Substitutions at the interface between an antibody Fv and an acetyltransferase family protein

The starting design was an antibody Fv modelled against an acetyltransferase family protein from Rhizobium rhizogenes, where it lay across a helical surface and the adjoining loops. All structures and binding outcomes were computed, and none was tested by experiment.

Target sequence: MPLKQREMIAAQLFVPSEEEIVWIAETLSPVREIGLVTISPHHDGDWREISYQFHPDFWGRGFAIEALAAIIEFAFIHLSDQVLVAETQSANLASRRLLQRLGMSELRRLSRFGSDQIIYSIRR

Starting design: VH: QVQLVQSGAEVKKPGASVKVSCKASGYGFDEHLINWVRQATGQGLEWMGWIDPEDGDTYYAQKFQGRVTMTRNTSISTAYMELSSLRSEDTAVYYCARFYDIKSPGVLAYWGQGTTVTVSS VL: QSVLTQPPSVSAAPGQKVTISCSGSSSNIGSYHVSWYQQLPGTAPKLLIYDSSKRPSGIPDRFSGSKSGTSATLGITGLQTGDEADYYCGTLDLSRGTEAVFGGGTKLTVL

Structure prediction before any mutation:
Amino acid sequence: MPLKQREMIAAQLFVPSEEEIVWIAETLSPVREIGLVTISPHHDGDWREISYQFHPDFWGRGFAIEALAAIIEFAFIHLSDQVLVAETQSANLASRRLLQRLGMSELRRLSRFGSDQIIYSIRR
Amino acid sequence: QVQLVQSGAEVKKPGASVKVSCKASGYGFDEHLINWVRQATGQGLEWMGWIDPEDGDTYYAQKFQGRVTMTRNTSISTAYMELSSLRSEDTAVYYCARFYDIKSPGVLAYWGQGTTVTVSS
Amino acid sequence: QSVLTQPPSVSAAPGQKVTISCSGSSSNIGSYHVSWYQQLPGTAPKLLIYDSSKRPSGIPDRFSGSKSGTSATLGITGLQTGDEADYYCGTLDLSRGTEAVFGGGTKLTVL
């Protein structure tokens, strides 16, 4: 039975420091590393930031959504986070689209070093 | 002013496929996701998935994975939902629907009129 | 079968008030705002409430919504016979990879 949209994705937890939690996102059949998801302090606020890097060959098809949704849920259930934020450049349309598809809401806009940024949030 | 107009009713036999169209107007077609939701007679609403008209990317409900295909034709502002290997349980009204805006995630504000698909043995 | 739990039916006389509950979990109502939909017989659903408590233009203020914890409530005051419909709550669900999910629906009868 093909599961094109819903490749089974696992995330392996790594804790490289007290301030940062990293997951390696992988497909299940076959096992392929497809990206990293990180929860770490956000320098402009009290809430932690979720960030991500996915291999271009795995963009689309729901991989990023599946991995990020699972990790956000994990943080809300098993970590103390009540709010997670994500920051991306306003010009990064792919990242903005992904955060919108996750159901994250635009929280505010700001400038950093000549680049317009958008902060998205999701709360428990 | 936002309008979603769907194709007409369909009658199908088990094992066939059906393709329902949804023509959008009143907004930039590639700016918003198109969702598909179905409702069997006397039953509740069931989300099937969405398509992003900007790049054609899709996200399907697990229940329909492997049987549903969503596509679009941006030149005529039309989204499509195709359901294969039809069964009698697939008899339902199929709706396309658009989210309200990006600041209010998950809110289905604009609905097509619905397309009745009947699967009879 | 529905992810969100609603009572199957409620009823009240014209002019009275009803509330319709919607019960979920931390992965849906606990993480996302709730929307409410009215479906009159033979028609498509219509958005009544978004972001848990906001009304779209054209929806009278006798319709109200609220959310607390993993539950949401639709309130309807000043009931009219034209309010007879099915009512659905809906939201997103993190445990399902951000699928949209609905309640099973509540049939409101105005007696």
């Amino acid at each position: 039975m093909p599961l094109k949209q819903r490749e089974m994705i696992a995330a392996q937890l790594f804790v490289p420091s007290e301030e940062e939690i990293v997951w390696i996102a992988e497909t299940l059949s076959p096992v392929r590393e497809i990206g990293l998801v990180t929860i770490s302090p956000h320098h402009d606020g009290d809430w932690r930031e979720i960030s991500y890097q996915f291999h271009p060959d795995f963009w689309g098809r729901g991989f990023a959504i599946e991995a990020l949704a699972a990790i956000i849920e994990f943080a809300f259930i098993h970590l103390s986070d009540q709010v997670l934020v994500a920051e991306t450049q306003s010009a990064n349309l792919a990242s903005r689209r992904l955060l919108q598809r996750l159901g994250m809401s635009e929280l505010r806009r700001l400038s950093r070093f000549g680049s317009d940024q958008i902060i998205y949030s999701i709360r428990r | 002013q936002v309008q979603l107009v769907q194709s007409g009713a369909e009658v199908k036999k088990p094992g066939a496929s059906v393709k329902v169209s949804c023509k959008a107007s009143g907004y930039g077609f590639d700016e918003h996701l198109i969702n598909w939701v179905r409702q069997a007679t006397g039953q509740g609403l069931e989300w099937m998935g969405w398509i992003d008209p900007e790049d054609g990317d899709t996200y399907y409900a697990q229940k329909f994975q492997g049987r549903v295909t969503m596509t679009r034709n941006t030149s005529i502002s039309t989204a499509y939902m195709e359901l294969s290997s039809l069964r009698s349980e697939d008899t339902a009204v199929y709706y396309c629907a658009r989210f309200y805006d990006i600041k209010s995630p998950g809110v289905l504000a604009y609905w097509g009129q619905g397309t009745t698909v009947t699967v009879s043995s | 079968q529905s992810v969100l739990t609603q009572p199957p039916s409620v009823s009240a006389a014209p002019g009275q008030k009803v509330t319709i509950s919607c019960s979920g979990s931390s992965s849906n109502i606990g993480s996302y705002h709730v929307s409410w939909y009215q479906q009159l017989p033979g028609t498509a659903p219509k958005l009544l409430i978004y972001d848990s408590s906001k009304r779209p233009s054209g929806i009278p203020d006798r319709f109200s919504g609220s959310k607390s914890g993993t539950s949401a409530t639709l309130g309807i005051t000043g009931l009219q016979t034209g309010d007879e419909a099915d009512y659905y709550c809906g939201t997103l669900d993190l445990s399902r990879g951000t699928e949209a999910v609905f309640g099973g629906g509540t049939k409101l009868t105005v007696l």

Binder residues carry the prefix H: or L: for the heavy or light chain, and target residues carry none. Numbering runs sequentially along each chain.

On the heavy side, CDR-H2 faced a basic patch of the target. H:Asp52 formed salt bridges with Arg97 and Arg101, and H:Asp55 and H:Asp57 also paired with Arg101. H:Trp50 lay against Ile65 and Arg101, and H:Tyr59 against Arg6, Gly62 and Ile65. On the light side, L:Leu94 rested among Ala69, Ile72, Glu73 and Phe76, while L:Tyr32 covered Gly103 and Ile122. A script chose the substitutions, and each candidate was built on the running best and compared with it.

(1) With H:D57S and H:Y59F in CDR-H2, the binder was predicted to bind about as strongly as the starting design. Serine stayed against Gly60 but gave up the aspartate's salt bridge to Arg101 and its hydrogen bond to the Arg61 backbone. Phenylalanine lacked the tyrosine's hydrogen bond to Arg6 and made no persistent contact. These polar interactions therefore appeared dispensable. The starting design remained the running best.

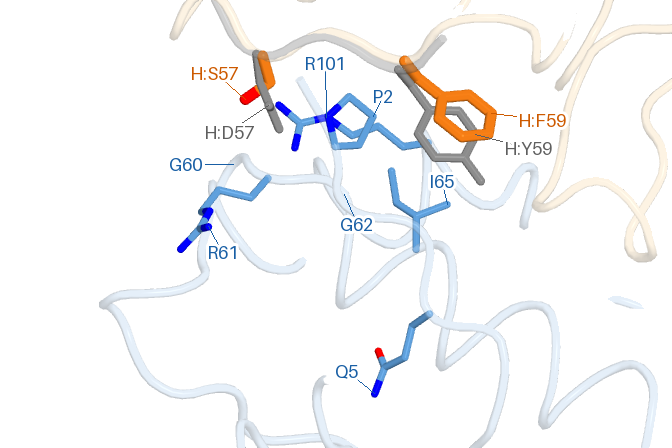
H:Y59F and H:D57S near target Gly60, Arg61, Gly62, Ile65 and Arg101, with old side chains in gray, new ones in orange and target residues in blue. Dashes in these pictures mark polar contacts in a single prediction; the text follows the consensus of the predictions, so the two can differ.

(2) The expectation for H:Y59N with L:L94F was much weaker binding, and the pair was dropped. The tyrosine had leaned on Arg6, Gly62 and Ile65, and the CDR-L3 leucine on the helix running through Ala69 and Phe76. The candidate could not be placed reliably on the target. Loss of the tyrosine ring, crowding by phenylalanine, or both may have been responsible.

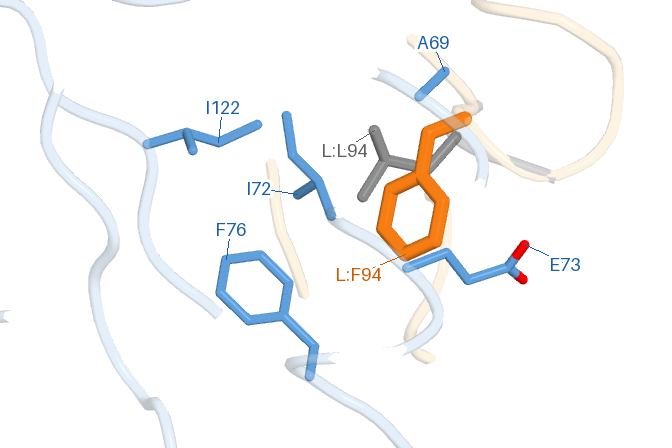
L:L94F laid onto the earlier design's pose, beside target Ala69, Ile72, Glu73 and Phe76.

(3) For L:S31I in CDR-L1, predicted affinity increased, and this candidate became the running best. Serine had only grazed Phe76, Ile122, Arg123 and Arg124, whereas isoleucine settled against Phe76 and Ile122. Elsewhere, L:Thr98 gained a hydrogen bond to the Arg101 backbone, while Arg101 lost its salt bridge with H:Asp55 and its packing with H:Asp52. Covering a hydrophobic patch with a nonpolar side chain probably outweighed those losses.

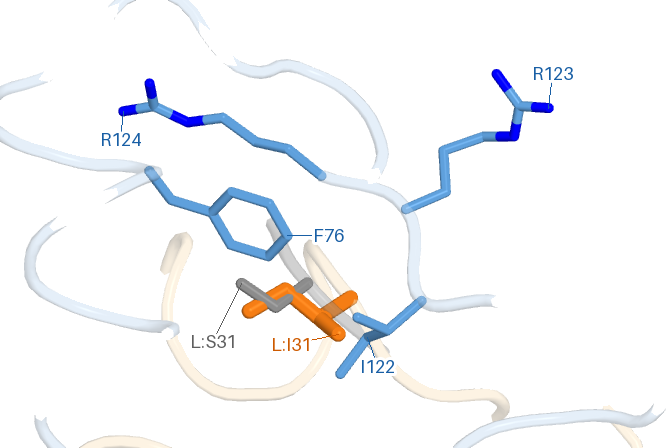
L:S31I with target Phe76, Ile122, Arg123 and Arg124.

(4) Given L:L94I and L:S95I, the binder was predicted to bind far less strongly, and neither was kept. L:Leu94 had fitted against the target helix and L:Ser95 had brushed Glu73, but no dependable arrangement emerged for their replacements. Adjacent β-branched residues may have distorted CDR-L3, although their effects were not separated.

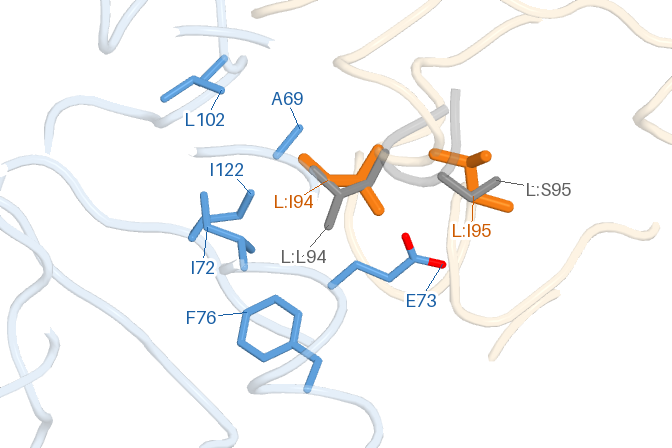
L:L94I and L:S95I with target Ala69, Ile72, Glu73 and Phe76.

(5) Together, H:I102R and L:G30D were expected to strengthen binding, and both were carried forward. In CDR-H3, arginine preserved the isoleucine's packing against Gln100 and added a hydrogen bond to it, as a long side chain with a polar tip can. In CDR-L1, aspartate only skimmed Arg123 and Arg124, much as glycine had. The contacts pointed toward the arginine, but this candidate alone could not assign the credit.

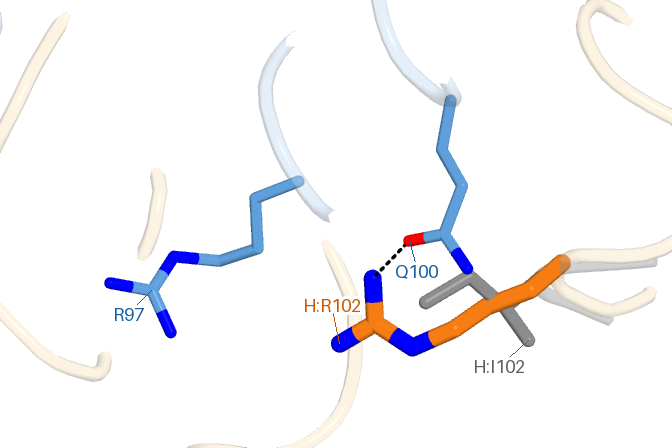
H:I102R with target Arg97 and Gln100.

(6) For L:S52N in CDR-L2, computed affinity fell far below that of the running best, so serine stayed. Neither residue held a lasting contact with the target, yet the binder shifted. H:Asp55 and H:Asp57 formed salt bridges with Arg97, while H:Asp52 lost its bridge to Arg101 and H:Asp57 left Gly60. The local contacts did not explain this movement.

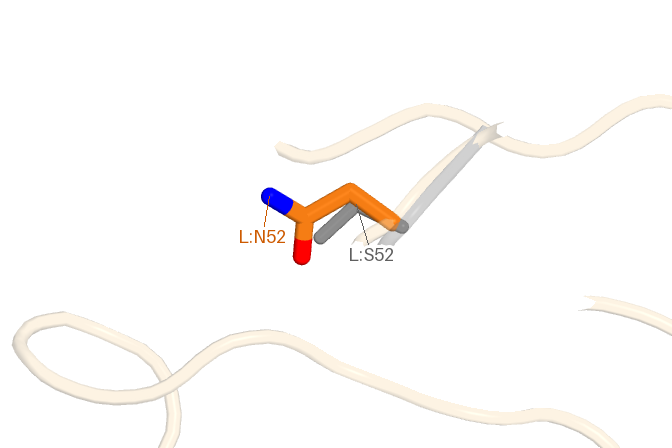
L:S52N with the old binder laid onto the new pose and no target residue close enough to be drawn.

(7) With L:Y32I, the binder was predicted to bind far less strongly, and tyrosine was retained. Its ring had lain over Gly103 and Ile122, and it had hydrogen-bonded to the Leu102 backbone. The isoleucine candidate yielded no trustworthy model of the complex. Hydrophobicity alone thus seemed insufficient at a site suited to a flat ring with a polar end.

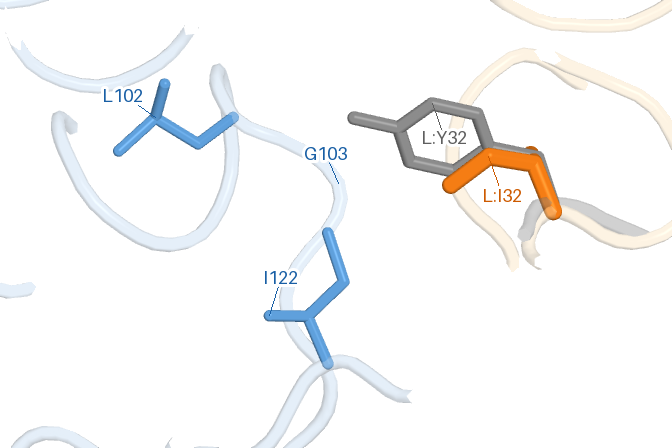
L:Y32I laid onto the earlier design's pose, beside target Leu102, Gly103 and Ile122.

(8) The substitution H:Y59G was expected to weaken binding and was set aside. In the running best the tyrosine lay against Ile65, whereas glycine made no stable contact, and renewed packing of H:Asp52 against Arg101 did not compensate. Since phenylalanine had been tolerated in candidate 1 without a persistent contact, an aromatic residue here may have served partly to support the shape of CDR-H2.

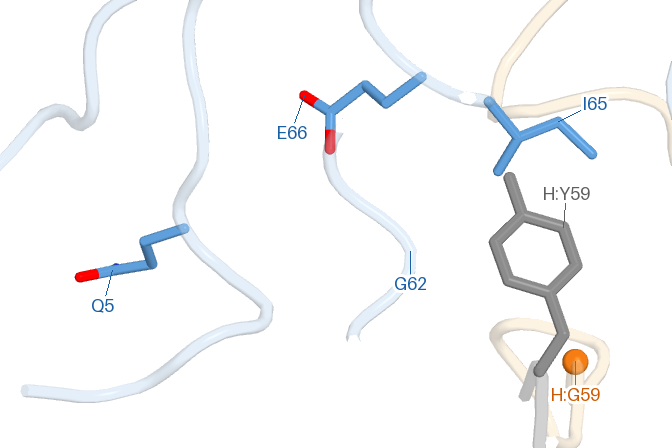
H:Y59G with target Gln5, Gly62, Ile65 and Glu66.

(9) For H:E54D with L:G97D, predicted affinity decreased sharply, leaving the running best unchanged. H:Glu54 had formed a salt bridge with Arg97, and L:Gly97 had lightly touched Ile65 and Ala69. The new complex was too uncertain to interpret. The shorter heavy-chain acid may have reached Arg97 poorly, or the light-chain aspartate may have brought charge against nonpolar surface.

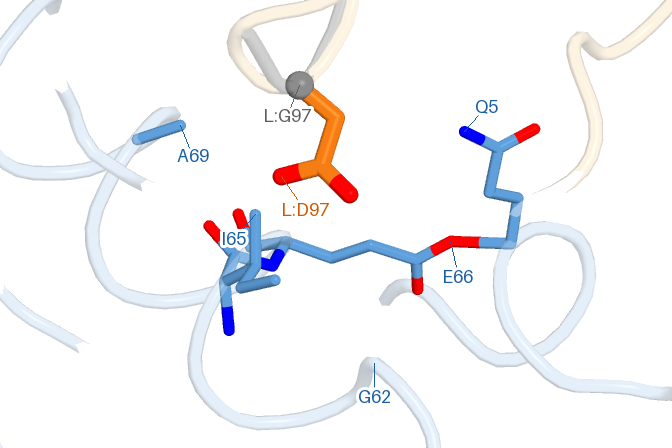
L:G97D laid onto the earlier design's pose, beside target Ile65, Glu66 and Ala69.

(10) Carrying H:P105L in CDR-H3, the binder was predicted to bind less strongly, so proline was kept. Proline had sat against Gly103, whereas leucine lay against Gln100 and Arg101. The new packing possibly failed to repay the loss of the Gly103 contact or of proline's restraint on the loop.

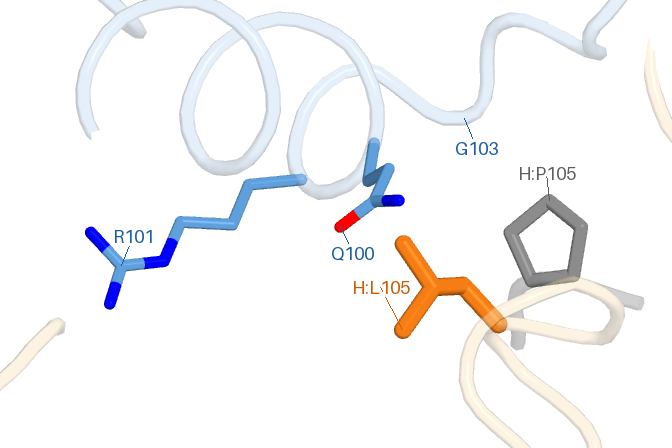
H:P105L with target Gln100, Arg101 and Gly103.

(11) The expectation for L:E99L in CDR-L3 was greatly weakened binding, and it was not adopted. The glutamate had no consistent target contact at this stage, yet the leucine candidate could not be positioned with confidence. No direct interaction accounted for the result, although an effect on loop conformation was conceivable.

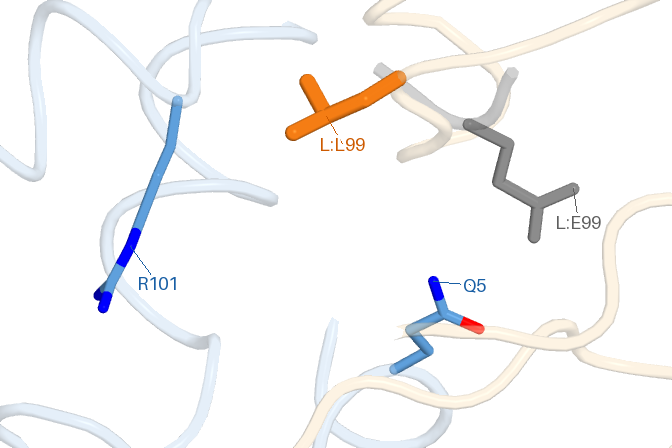
L:E99L laid onto the earlier design's pose, beside target Gln5 and Arg101.

(12) For L:L94R, modelled affinity dropped far below that of the running best, which was retained. Leucine had nestled against Ala69, Ile72 and Glu73, and arginine gave no credible binding geometry. Despite the possibility of pairing with Glu73, a long, charged side chain appeared ill suited to this largely nonpolar face of the helix.

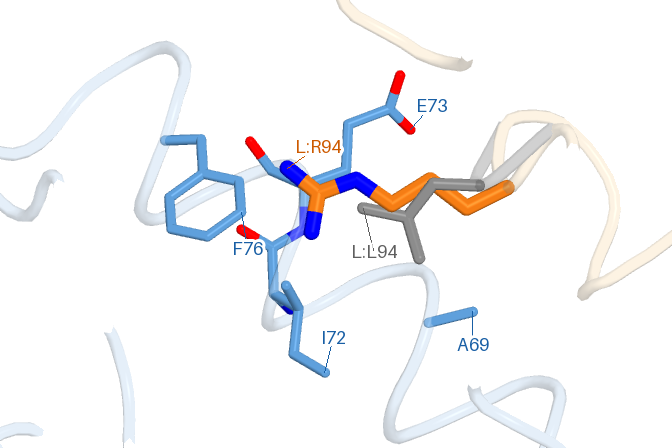
L:L94R laid onto the earlier design's pose, beside target Ala69, Ile72, Glu73 and Phe76.

(13) With H:T58I and H:F99E, the binder was predicted to bind far more strongly, and it became the running best. In CDR-H2, isoleucine lay against Arg61, where threonine had made no lasting contact. In CDR-H3, neither phenylalanine nor glutamate engaged the target steadily. Meanwhile, Arg6 gained packing from H:Gln62 and L:Glu99 and a hydrogen bond from the L:Arg96 backbone. Closer engagement of these target loops plausibly explained the gain, but neither substitution could be credited alone.

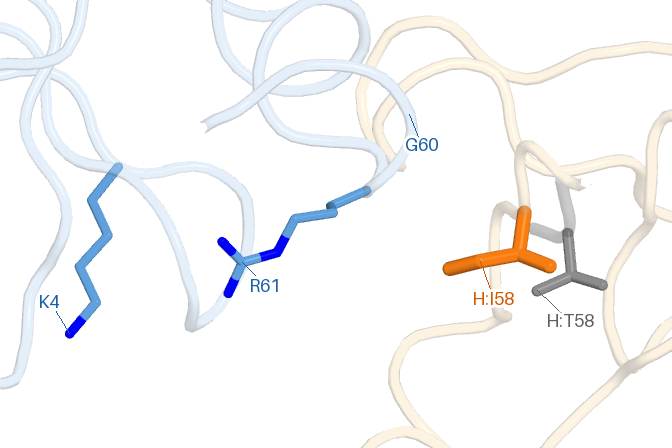
H:T58I with target Lys4, Gly60 and Arg61.

(14) In combination, L:Y32D and L:S95Y were expected to weaken binding severely, and both were discarded. L:Tyr32 had engaged Leu102, Gly103 and Ile122, while L:Ser95 had scarcely reached Glu73. No reliable placement was obtained afterward. Removal of the L:Tyr32 ring was a likely cause in view of candidate 7, though added bulk near Glu73 may have contributed.

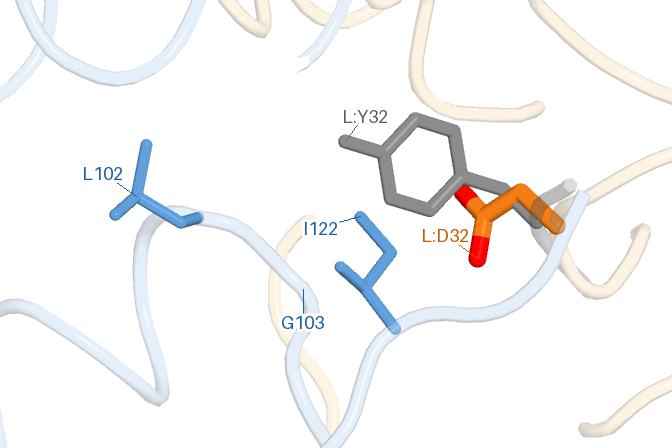
L:Y32D laid onto the earlier design's pose, beside target Leu102, Gly103 and Ile122.

(15) For H:Y59Q with L:G97Y, predicted affinity decreased, and the running best stood. Glutamine merely brushed Arg6, where tyrosine had covered Gly62 and Ile65. In place of glycine's glancing contacts, L:Tyr97 hydrogen-bonded to the backbone of Lys4 and Gln5 and lay against Lys4, Glu66, Ala69 and Ala70. H:Asp57 also gained hydrogen bonds to the target backbone. However, H:Trp50 left Ile65, H:Ile58 left Arg61, and L:Arg96 lost its bond to Arg6. The new interactions were apparently worth less than those displaced.

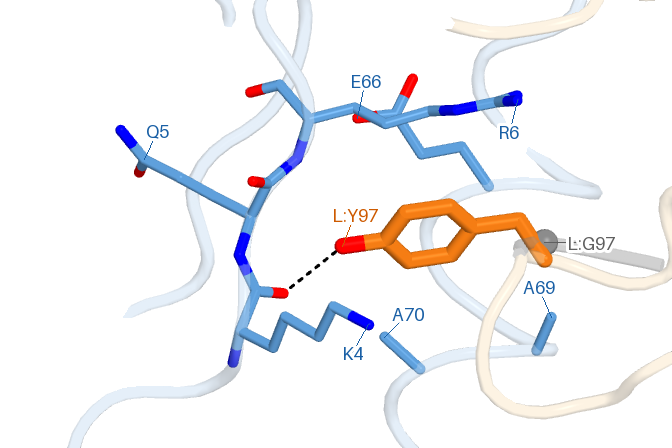
L:G97Y with target Lys4, Gln5, Arg6, Glu66, Ala69 and Ala70.

(16) Given L:D30E and L:L94Y, the binder was predicted to bind far less strongly, and neither was carried forward. Glutamate lost the aspartate's marginal contact with Arg124. Tyrosine met only Phe76, whereas leucine had also covered Ala69, Ile72 and Glu73. Among other changes, L:Ile31 lost Phe76 and gained Arg123, and L:Tyr32 lost its hydrogen bond to Leu102. The larger ring may have pushed the light chain out of position, although it was not tested alone.

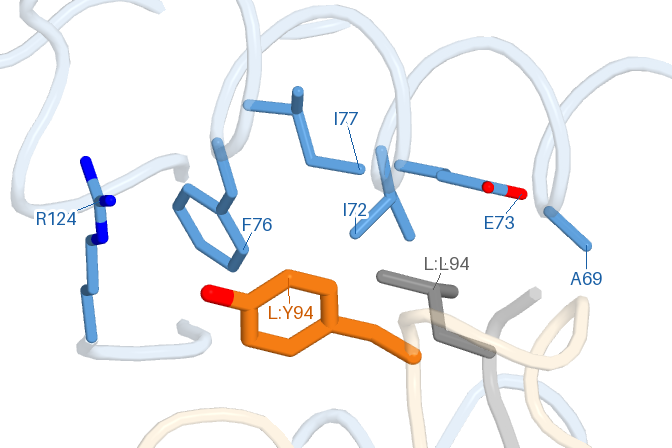
L:L94Y with target Ala69, Ile72, Glu73, Phe76 and Arg124.

(17) The reversion L:D30G was expected to leave binding essentially unchanged, and the running best kept its aspartate. Both residues only grazed Arg124, so the charge seemed to contribute little. By inference, H:I102R had supplied most of the gain in candidate 5, although the reversion was made in a later background.

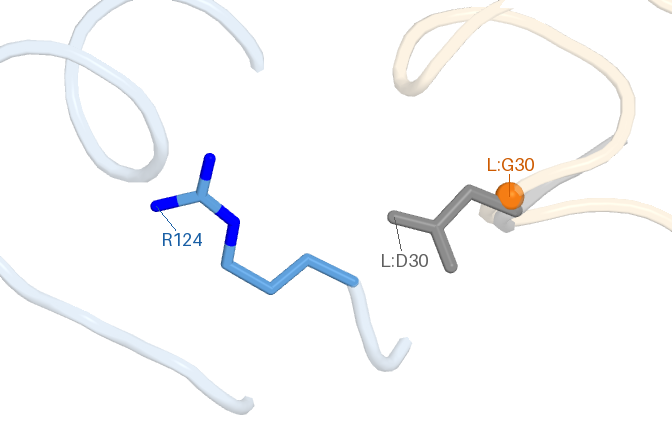
L:D30G with target Arg124.

The best design overall was candidate 13, which carried H:T58I, H:F99E, H:I102R, L:G30D and L:S31I. Its interface was modelled with confidence, and its predicted binding was far stronger than that of the starting design.

Final design: VH: QVQLVQSGAEVKKPGASVKVSCKASGYGFDEHLINWVRQATGQGLEWMGWIDPEDGDIYYAQKFQGRVTMTRNTSISTAYMELSSLRSEDTAVYYCAREYDRKSPGVLAYWGQGTTVTVSS VL: QSVLTQPPSVSAAPGQKVTISCSGSSSNIDIYHVSWYQQLPGTAPKLLIYDSSKRPSGIPDRFSGSKSGTSATLGITGLQTGDEADYYCGTLDLSRGTEAVFGGGTKLTVL

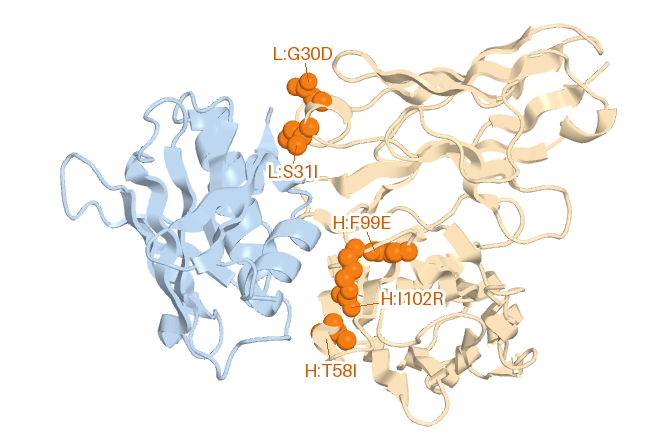
The whole final complex, with the target in pale blue, the binder in pale orange and the side chains that differ from the start as orange spheres.

Taken together, the predictions favored a light chain that fitted closely against the target's nonpolar surface. This meant leucine at L:94 against Ala69, Ile72, Glu73 and Phe76, a hydrophobic residue such as isoleucine at L:31 against Phe76 and Ile122, and tyrosine at L:32 to cover Gly103 and bond to the Leu102 backbone.

On the heavy side, they favored acids at H:52 and H:54 facing Arg101 and Arg97, with aromatic residues at H:50 and H:59 near Ile65. The acid at H:57 and the hydroxyl at H:59 appeared optional. H:Ile58 and H:Glu99 were favored as a pair, accompanied by closer contact with Arg61 and Arg6, the latter forming a salt bridge with L:Glu99 in the final model. Arginine seemed preferable to isoleucine at H:102, though the reason remained uncertain, since the final model showed it near the like charges of Arg97 and Arg101 and without its bond to Gln100.

The predictions disfavored candidates with aromatic, β-branched or charged residues at L:94, although only arginine was tested alone, and those lacking a ring at L:32 or H:59. They also argued for preserving H:Pro105, L:Ser52 and L:Glu99, the last two having been costly to replace even when they made no steady contact with the target.